The nanobody in this study covers a patch of β-strands and adjoining loops on thiamine diphosphokinase from Johnsonella ignava. The strands present exposed tyrosines among serines and a threonine, while acidic and basic side chains are scattered around them.

Target sequence: MGILKKTPESVYLIAGKPSDKAFVKNFLINKKDNELIFAVDSGLEALDSINIVPDIILGDFDSVGKGILKKYIDKKDIRIIRHNPIKDASDTELAVDECIKARIRKIYMLNCLGGRMDHTFANIYLAYKCIKNDVDVYIFDEFNKIYFRKSSFELNRSNLYGKYIAFFSTYRPVSNFYITGFKYPLRTQVLDSWLNPSLTISNELIEPSGYVSFEDGAVMVIESRDKKPDWSNNK

Starting nanobody: QVQLVESGGGLVQSGDSLRLSCTASGRSFSKDFLGWYRQAPGKRRELVADISSSGRIIYADSVKGRFTISRDNTKDTVYLQMNSLKPEDTAVYYCNANDPKRGRRYWGKGTQVTVSS

At the outset, the binder's CDR2 lies across target Glu154, Tyr178 and Tyr211, with CDR1 alongside. CDR3 meets the target loops around Ser151 and Asp216, and framework residues reach target Asn176, Arg187 and Glu215. All structures and outcomes here are computed, and none is measured in a laboratory. Each variant is built on the best design so far, called the baseline, and compared with it.

## Variant 1: F33Y+I58V

Combining F33Y in CDR1 with I58V in CDR2 is predicted to diminish binding greatly. In the baseline, binder Phe33 rests against target Ser152, Phe153, Glu154 and Tyr211, while binder Ile58 covers target Tyr178, Thr180 and Tyr211. The variant cannot be placed reliably on the target, so its contacts are unknown. Tyrosine adds a hydroxyl that needs room and a polar partner, and valine offers less surface for packing. Either change could be responsible, and neither is kept.

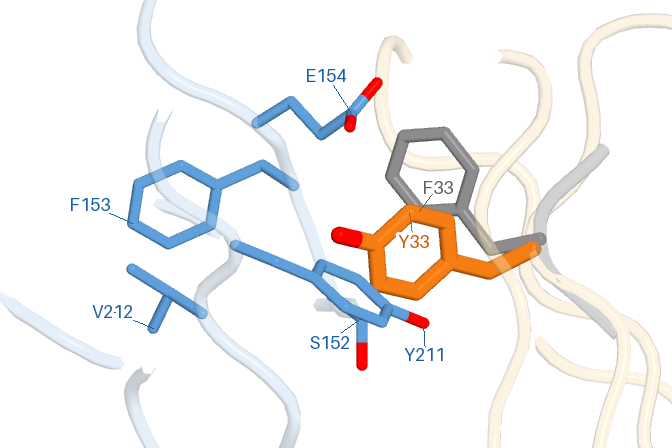
F33Y, with the variant laid onto the baseline's pose, showing the old side chain in gray, the new one in orange, and target Ser152, Phe153, Glu154 and Tyr211 in blue. The close-ups each come from a single predicted structure, whose polar contacts are dashed; the description keeps to bonds found in a majority of the models.

## Variant 2: Y59Q

With Y59Q in CDR2, the nanobody is predicted to bind more weakly. Binder Tyr59 forms a hydrogen bond to target Arg187 through its backbone, which glutamine could in principle also do. The variant has no dependable pose, and the old contact does not explain the loss. Perhaps the aromatic ring helps hold this stretch of the binder in shape. Tyr59 stays.

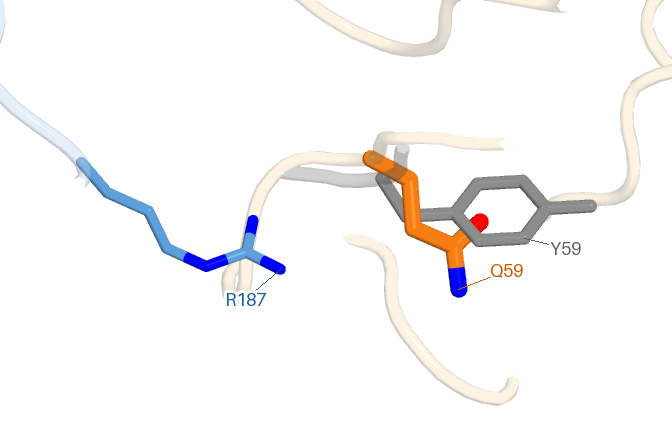
Y59Q beside target Arg187, with the variant superimposed on the baseline's pose.

## Variant 3: I58H+N98T

With I58H in CDR2 and N98T in CDR3, the modelled interface deteriorates sharply. Before the change, binder Ile58 sits against target Tyr178, Thr180 and Tyr211, and binder Asn98 touches target Ser151 and Ser152. Afterward, the binding geometry is uncertain. A polar histidine ring may fit the tyrosines less well than an aliphatic chain, or threonine's branch may fit poorly against the serines. The starting design remains the baseline.

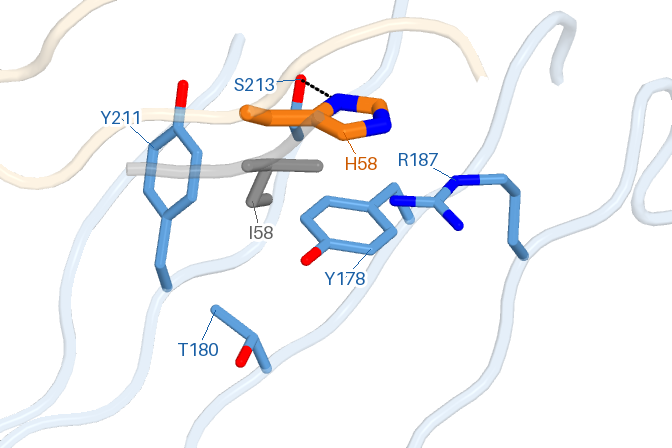
I58H among target Tyr178, Thr180, Arg187, Tyr211 and Ser213.

## Variant 4: S52T

S52T in CDR2 is predicted to boost binding. Binder Ser52 hydrogen-bonds to target Glu154 and lies against both that residue and Tyr211. Threonine keeps only the Tyr211 contact in this model, and nearby, binder Arg56 shifts its packing from target Ser209 to Thr180.

A design can therefore improve while losing a hydrogen bond. One plausible reason is that the extra methyl group fills space beside the tyrosine or steadies the loop. S52T joins the baseline.

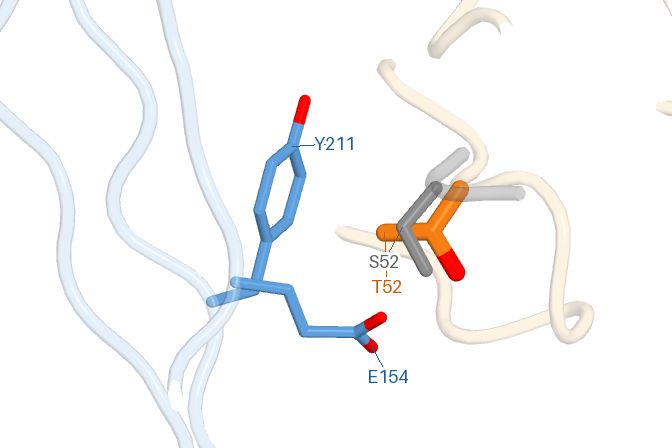
S52T next to target Glu154 and Tyr211.

## Variant 5: T52I

The T52I variant is predicted to bind far more weakly. Binder Thr52 leans on target Tyr211, but with isoleucine no trustworthy pose emerges. Both side chains branch at the β-carbon, so branching alone is not enough. The added length or the missing hydroxyl may be the problem, and threonine is retained.

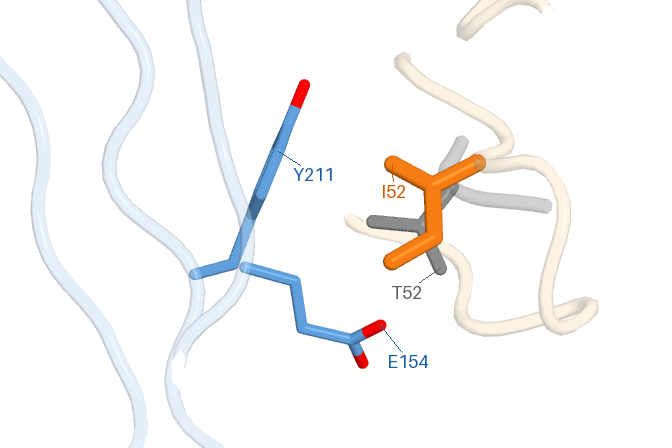
T52I with target Glu154 and Tyr211.

## Variant 6: F33S+Y59T

Together, F33S in CDR1 and Y59T in CDR2 are predicted to diminish binding severely. In the baseline, binder Phe33 spans target Ser152 through Glu154 as well as Tyr211, and the backbone of binder Tyr59 bonds to target Arg187. The variant's placement is unresolved. Serine is probably too small to replace the phenyl ring, although replacing Tyr59 alone is also unfavorable in variant 2, so both substitutions may contribute. Both are discarded.

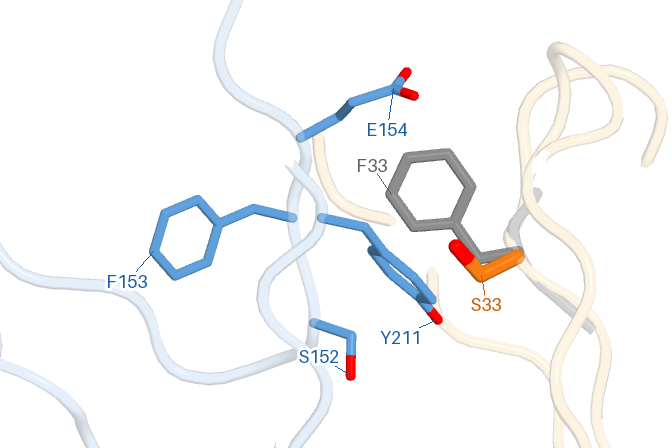
F33S overlaid on the baseline's pose, with target Ser152, Phe153, Glu154 and Tyr211.

## Variant 7: S54L+R105S

With S54L in CDR2 and R105S in CDR3, the modelled interface deteriorates greatly. Binder Ser54 normally hydrogen-bonds to target Glu154. Binder Arg105 bonds to the backbone of target Lys150, Glu215 and Gly217 and lies along Ser151, Phe214 and Asp216.

The new contacts cannot be read with confidence. However, leucine has no hydroxyl to offer, and serine lacks arginine's reach and multiple hydrogen bond donors, so either substitution could remove an anchor. The baseline is unchanged.

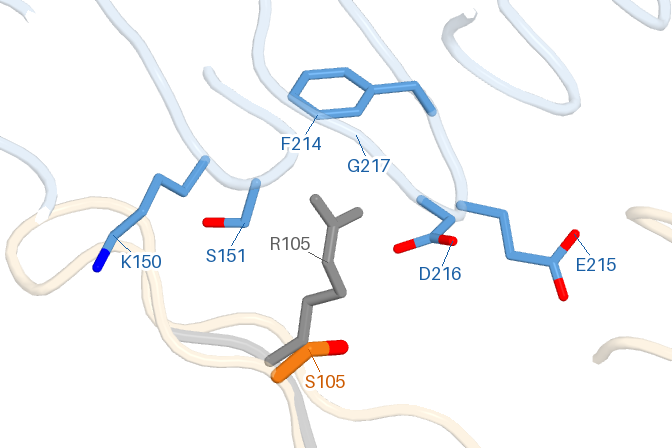
R105S amid target Lys150, Ser151, Phe214, Glu215, Asp216 and Gly217.

## Variant 8: K101S+R104K

A nanobody carrying K101S+R104K, both in CDR3, is predicted to bind more tightly. Binder position 101 makes no lasting contact with the target as either lysine or serine, and Lys104 preserves the salt bridge from Arg104 to target Asp134. The contacts thus leave the gain unexplained. A less positive loop or altered flexibility might help, but neither substitution can be credited alone. Both are carried forward with S52T.

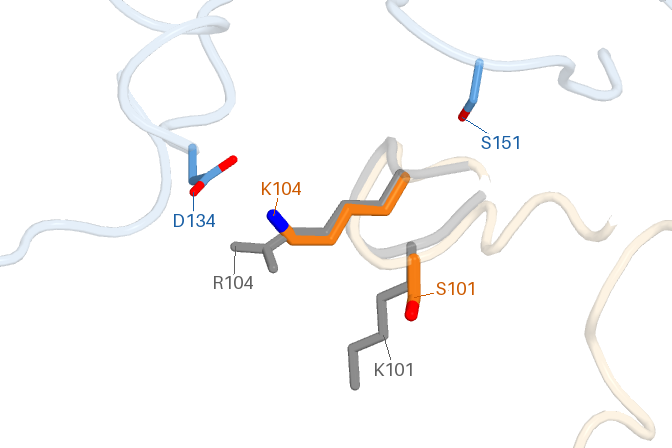
R104K and K101S, shown with target Asp134 and Ser151.

## Variant 9: F33P+G103R

Pairing F33P in CDR1 with G103R in CDR3 is predicted to diminish binding drastically. Binder Phe33 again starts against target Ser152, Phe153, Glu154 and Tyr211, whereas binder Gly103 only grazes target Lys150 and Ser151. No reliable arrangement is found for the variant. Proline removes the aromatic ring and constrains the backbone, while arginine could bring positive charge close to target Arg149 and Lys150. These effects cannot be separated, and the pair is dropped.

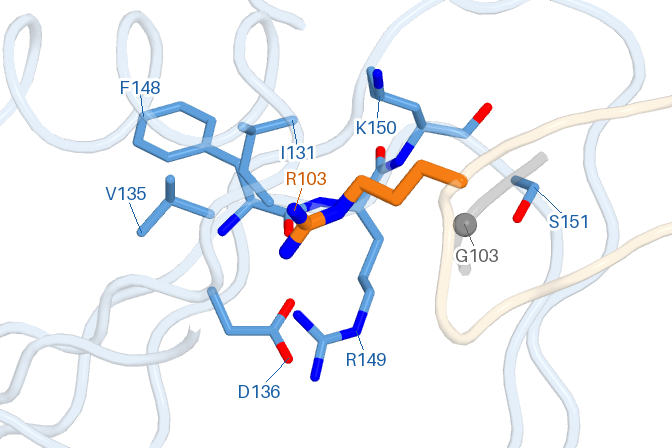
G103R laid onto the baseline's pose, near target Asp136, Phe148, Arg149, Lys150 and Ser151.

## Variant 10: T52N

With T52N in CDR2, the design is predicted to bind much more weakly. Binder Thr52 contacts target Tyr211, while the asparagine variant has no well-defined position on the target. Asparagine is polar and can form hydrogen bonds, which suggests that polarity alone does not satisfy this site and that size and shape matter too. The baseline keeps Thr52.

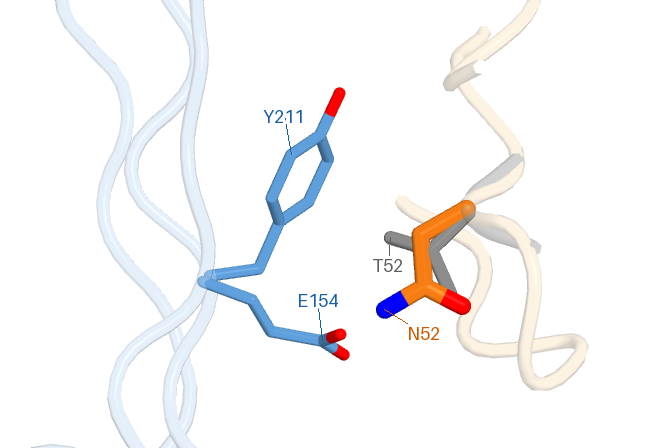
T52N superimposed on the baseline's pose, beside target Glu154 and Tyr211.

## Variant 11: G103Q

With G103Q in CDR3, the modelled interface improves. Where glycine merely brushes target Lys150 and Ser151, binder Gln103 rests against target Arg149 and Lys150 and hydrogen-bonds to Asp136 and the Lys150 backbone. Binder Arg105 also gains packing against target Asp216.

Glutamine appears long enough to bridge the gap, and its neutral amide can donate and accept hydrogen bonds in a patch that carries both charges. G103Q enters the baseline.

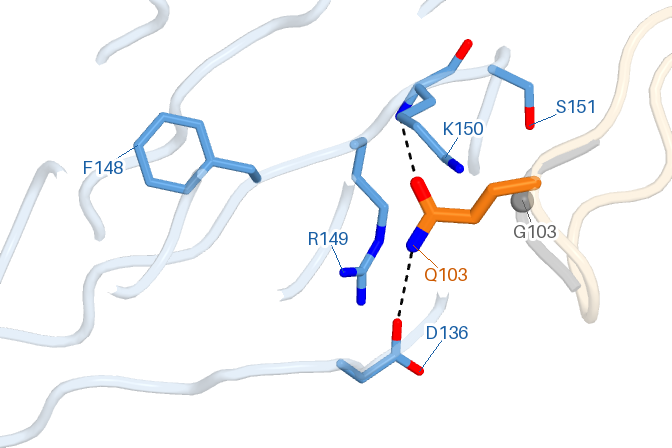
G103Q with target Asp136, Phe148, Arg149, Lys150 and Ser151.

## Variant 12: I58N+N98H

I58N in CDR2 and N98H in CDR3 are jointly predicted to diminish binding by a wide margin. In the baseline, binder Ile58 covers target Tyr178, Thr180 and Tyr211. Binder Asn98 touches target Ser151 and Ser152 and now also bonds to the Ser152 backbone.

The variant's pose is too uncertain to interpret. Asparagine may give up hydrophobic packing, and histidine may be too bulky beside the serines. As in variant 3, the two positions change together, so neither can be singled out. Neither substitution is adopted.

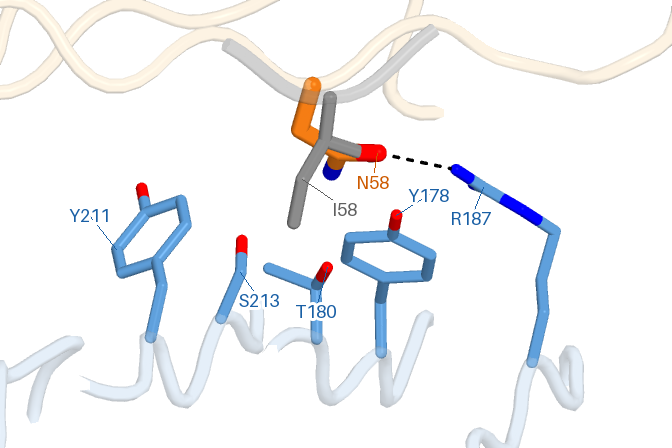
I58N among target Tyr178, Thr180, Arg187, Tyr211 and Ser213.

## Variant 13: T52Y

T52Y makes the modelled interface deteriorate steeply. In the current baseline, binder Thr52 touches both Glu154 and Tyr211 of the target. Tyrosine keeps the Tyr211 contact and adds a hydrogen bond to target Ser213, and the backbone of binder Asp99 gains one to target Ser151.

Its CDR2 neighbors are disturbed, however. Binder Asp50 loses its hydrogen bond and packing with target Tyr211, and binder Ser54 switches its bond from target Glu154 to Tyr211. The large ring seems to disrupt a network worth more than the new bonds, and Thr52 stays.

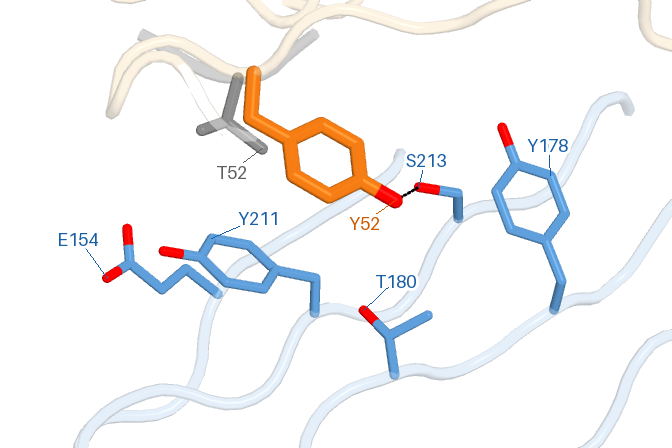
T52Y with target Glu154, Tyr178, Thr180, Tyr211 and Ser213.

## Variant 14: D50L

After D50L in CDR2, the nanobody is predicted to bind far more weakly. Binder Asp50 lies against target Tyr211 and hydrogen-bonds to it and to Ser213, whereas leucine makes only a glancing contact with Ser213. Binder Thr52 and Ser54 also lose their hold on target Glu154, and binder Arg56 leaves target Thr180.

New hydrogen bonds, from binder Ser54, Asn98 and the Asp99 backbone to target Tyr211, Ser152 and Ser151 respectively, do not compensate. Leucine resembles aspartate in shape, so the likely cause is the loss of a carboxylate that pairs with the target's hydroxyls. Asp50 is retained.

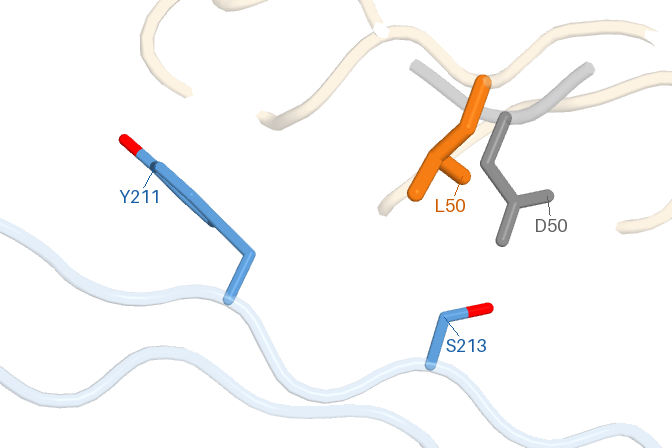
D50L facing target Tyr211 and Ser213.

## Variant 15: S54P

S54P in CDR2 is predicted to diminish binding. Binder Ser54 donates a hydrogen bond to target Glu154, while proline simply rests against that residue. Proline has neither a hydroxyl nor a backbone NH, so it probably deprives the carboxylate of a partner, and it may also strain the loop. The substitution is not kept.

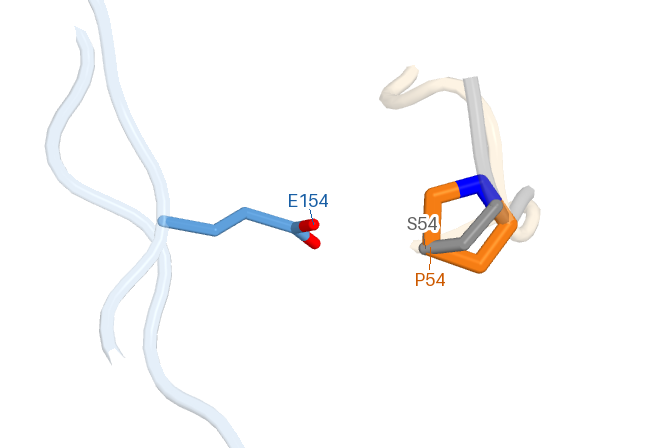
S54P beside target Glu154.

## The resulting design

The best design is variant 11, which carries S52T+K101S+G103Q+R104K. It has a confidently modelled interface and is predicted to bind much more tightly than the starting nanobody.

Final sequence: QVQLVESGGGLVQSGDSLRLSCTASGRSFSKDFLGWYRQAPGKRRELVADITSSGRIIYADSVKGRFTISRDNTKDTVYLQMNSLKPEDTAVYYCNANDPSRQKRYWGKGTQVTVSS

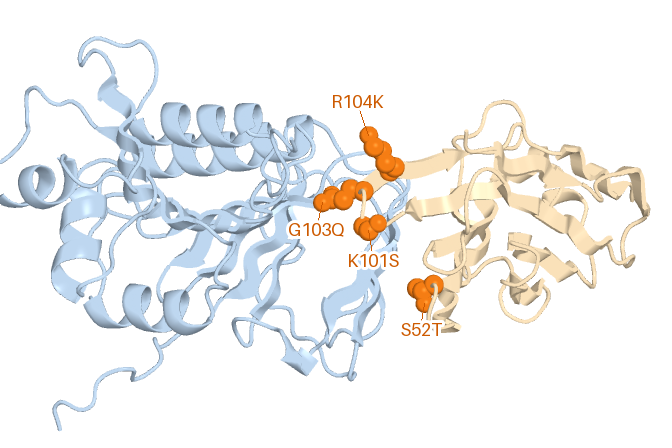
The whole final complex, with the target in pale blue, the binder in pale orange and the side chains that differ from the start as orange spheres.

## What this target wants from a binder

The predictions favor a binder that surrounds target Tyr211 with both nonpolar and polar groups. Binder Phe33 and Ile58 supply the aromatic and aliphatic packing. Every variant that replaces either fares much worse, though always alongside a second substitution. Single substitutions give firmer evidence for the polar side, favoring a carboxylate at binder position 50 for target Tyr211 and Ser213, a compact threonine at 52, and a small hydrogen bond donor at 54 for target Glu154.

In CDR3, the models favor glutamine at 103, reaching target Asp136 and Lys150. They also support keeping binder Asn98 by target Ser152 and the long Arg105 against the target's loop backbone and Asp216, although neither is tested alone. Binder Ser101 and Lys104 are favored as a pair for unclear reasons: in the final model, Lys104 no longer bridges to target Asp134 and sits near the like-charged Lys150. The binder's framework completes the interface, with Tyr37, Arg45 and Trp107 around target Glu215, Leu47 on target Tyr178, and Asp61 paired with target Arg187, none of them varied here.

The predictions disfavor isoleucine, asparagine or tyrosine at binder position 52, all larger than threonine, as well as leucine at 50, proline at 54 and glutamine in place of Tyr59. Overall, they favor conservative changes around target Tyr211 and a neutral, polar side chain where CDR3 has room to reach further.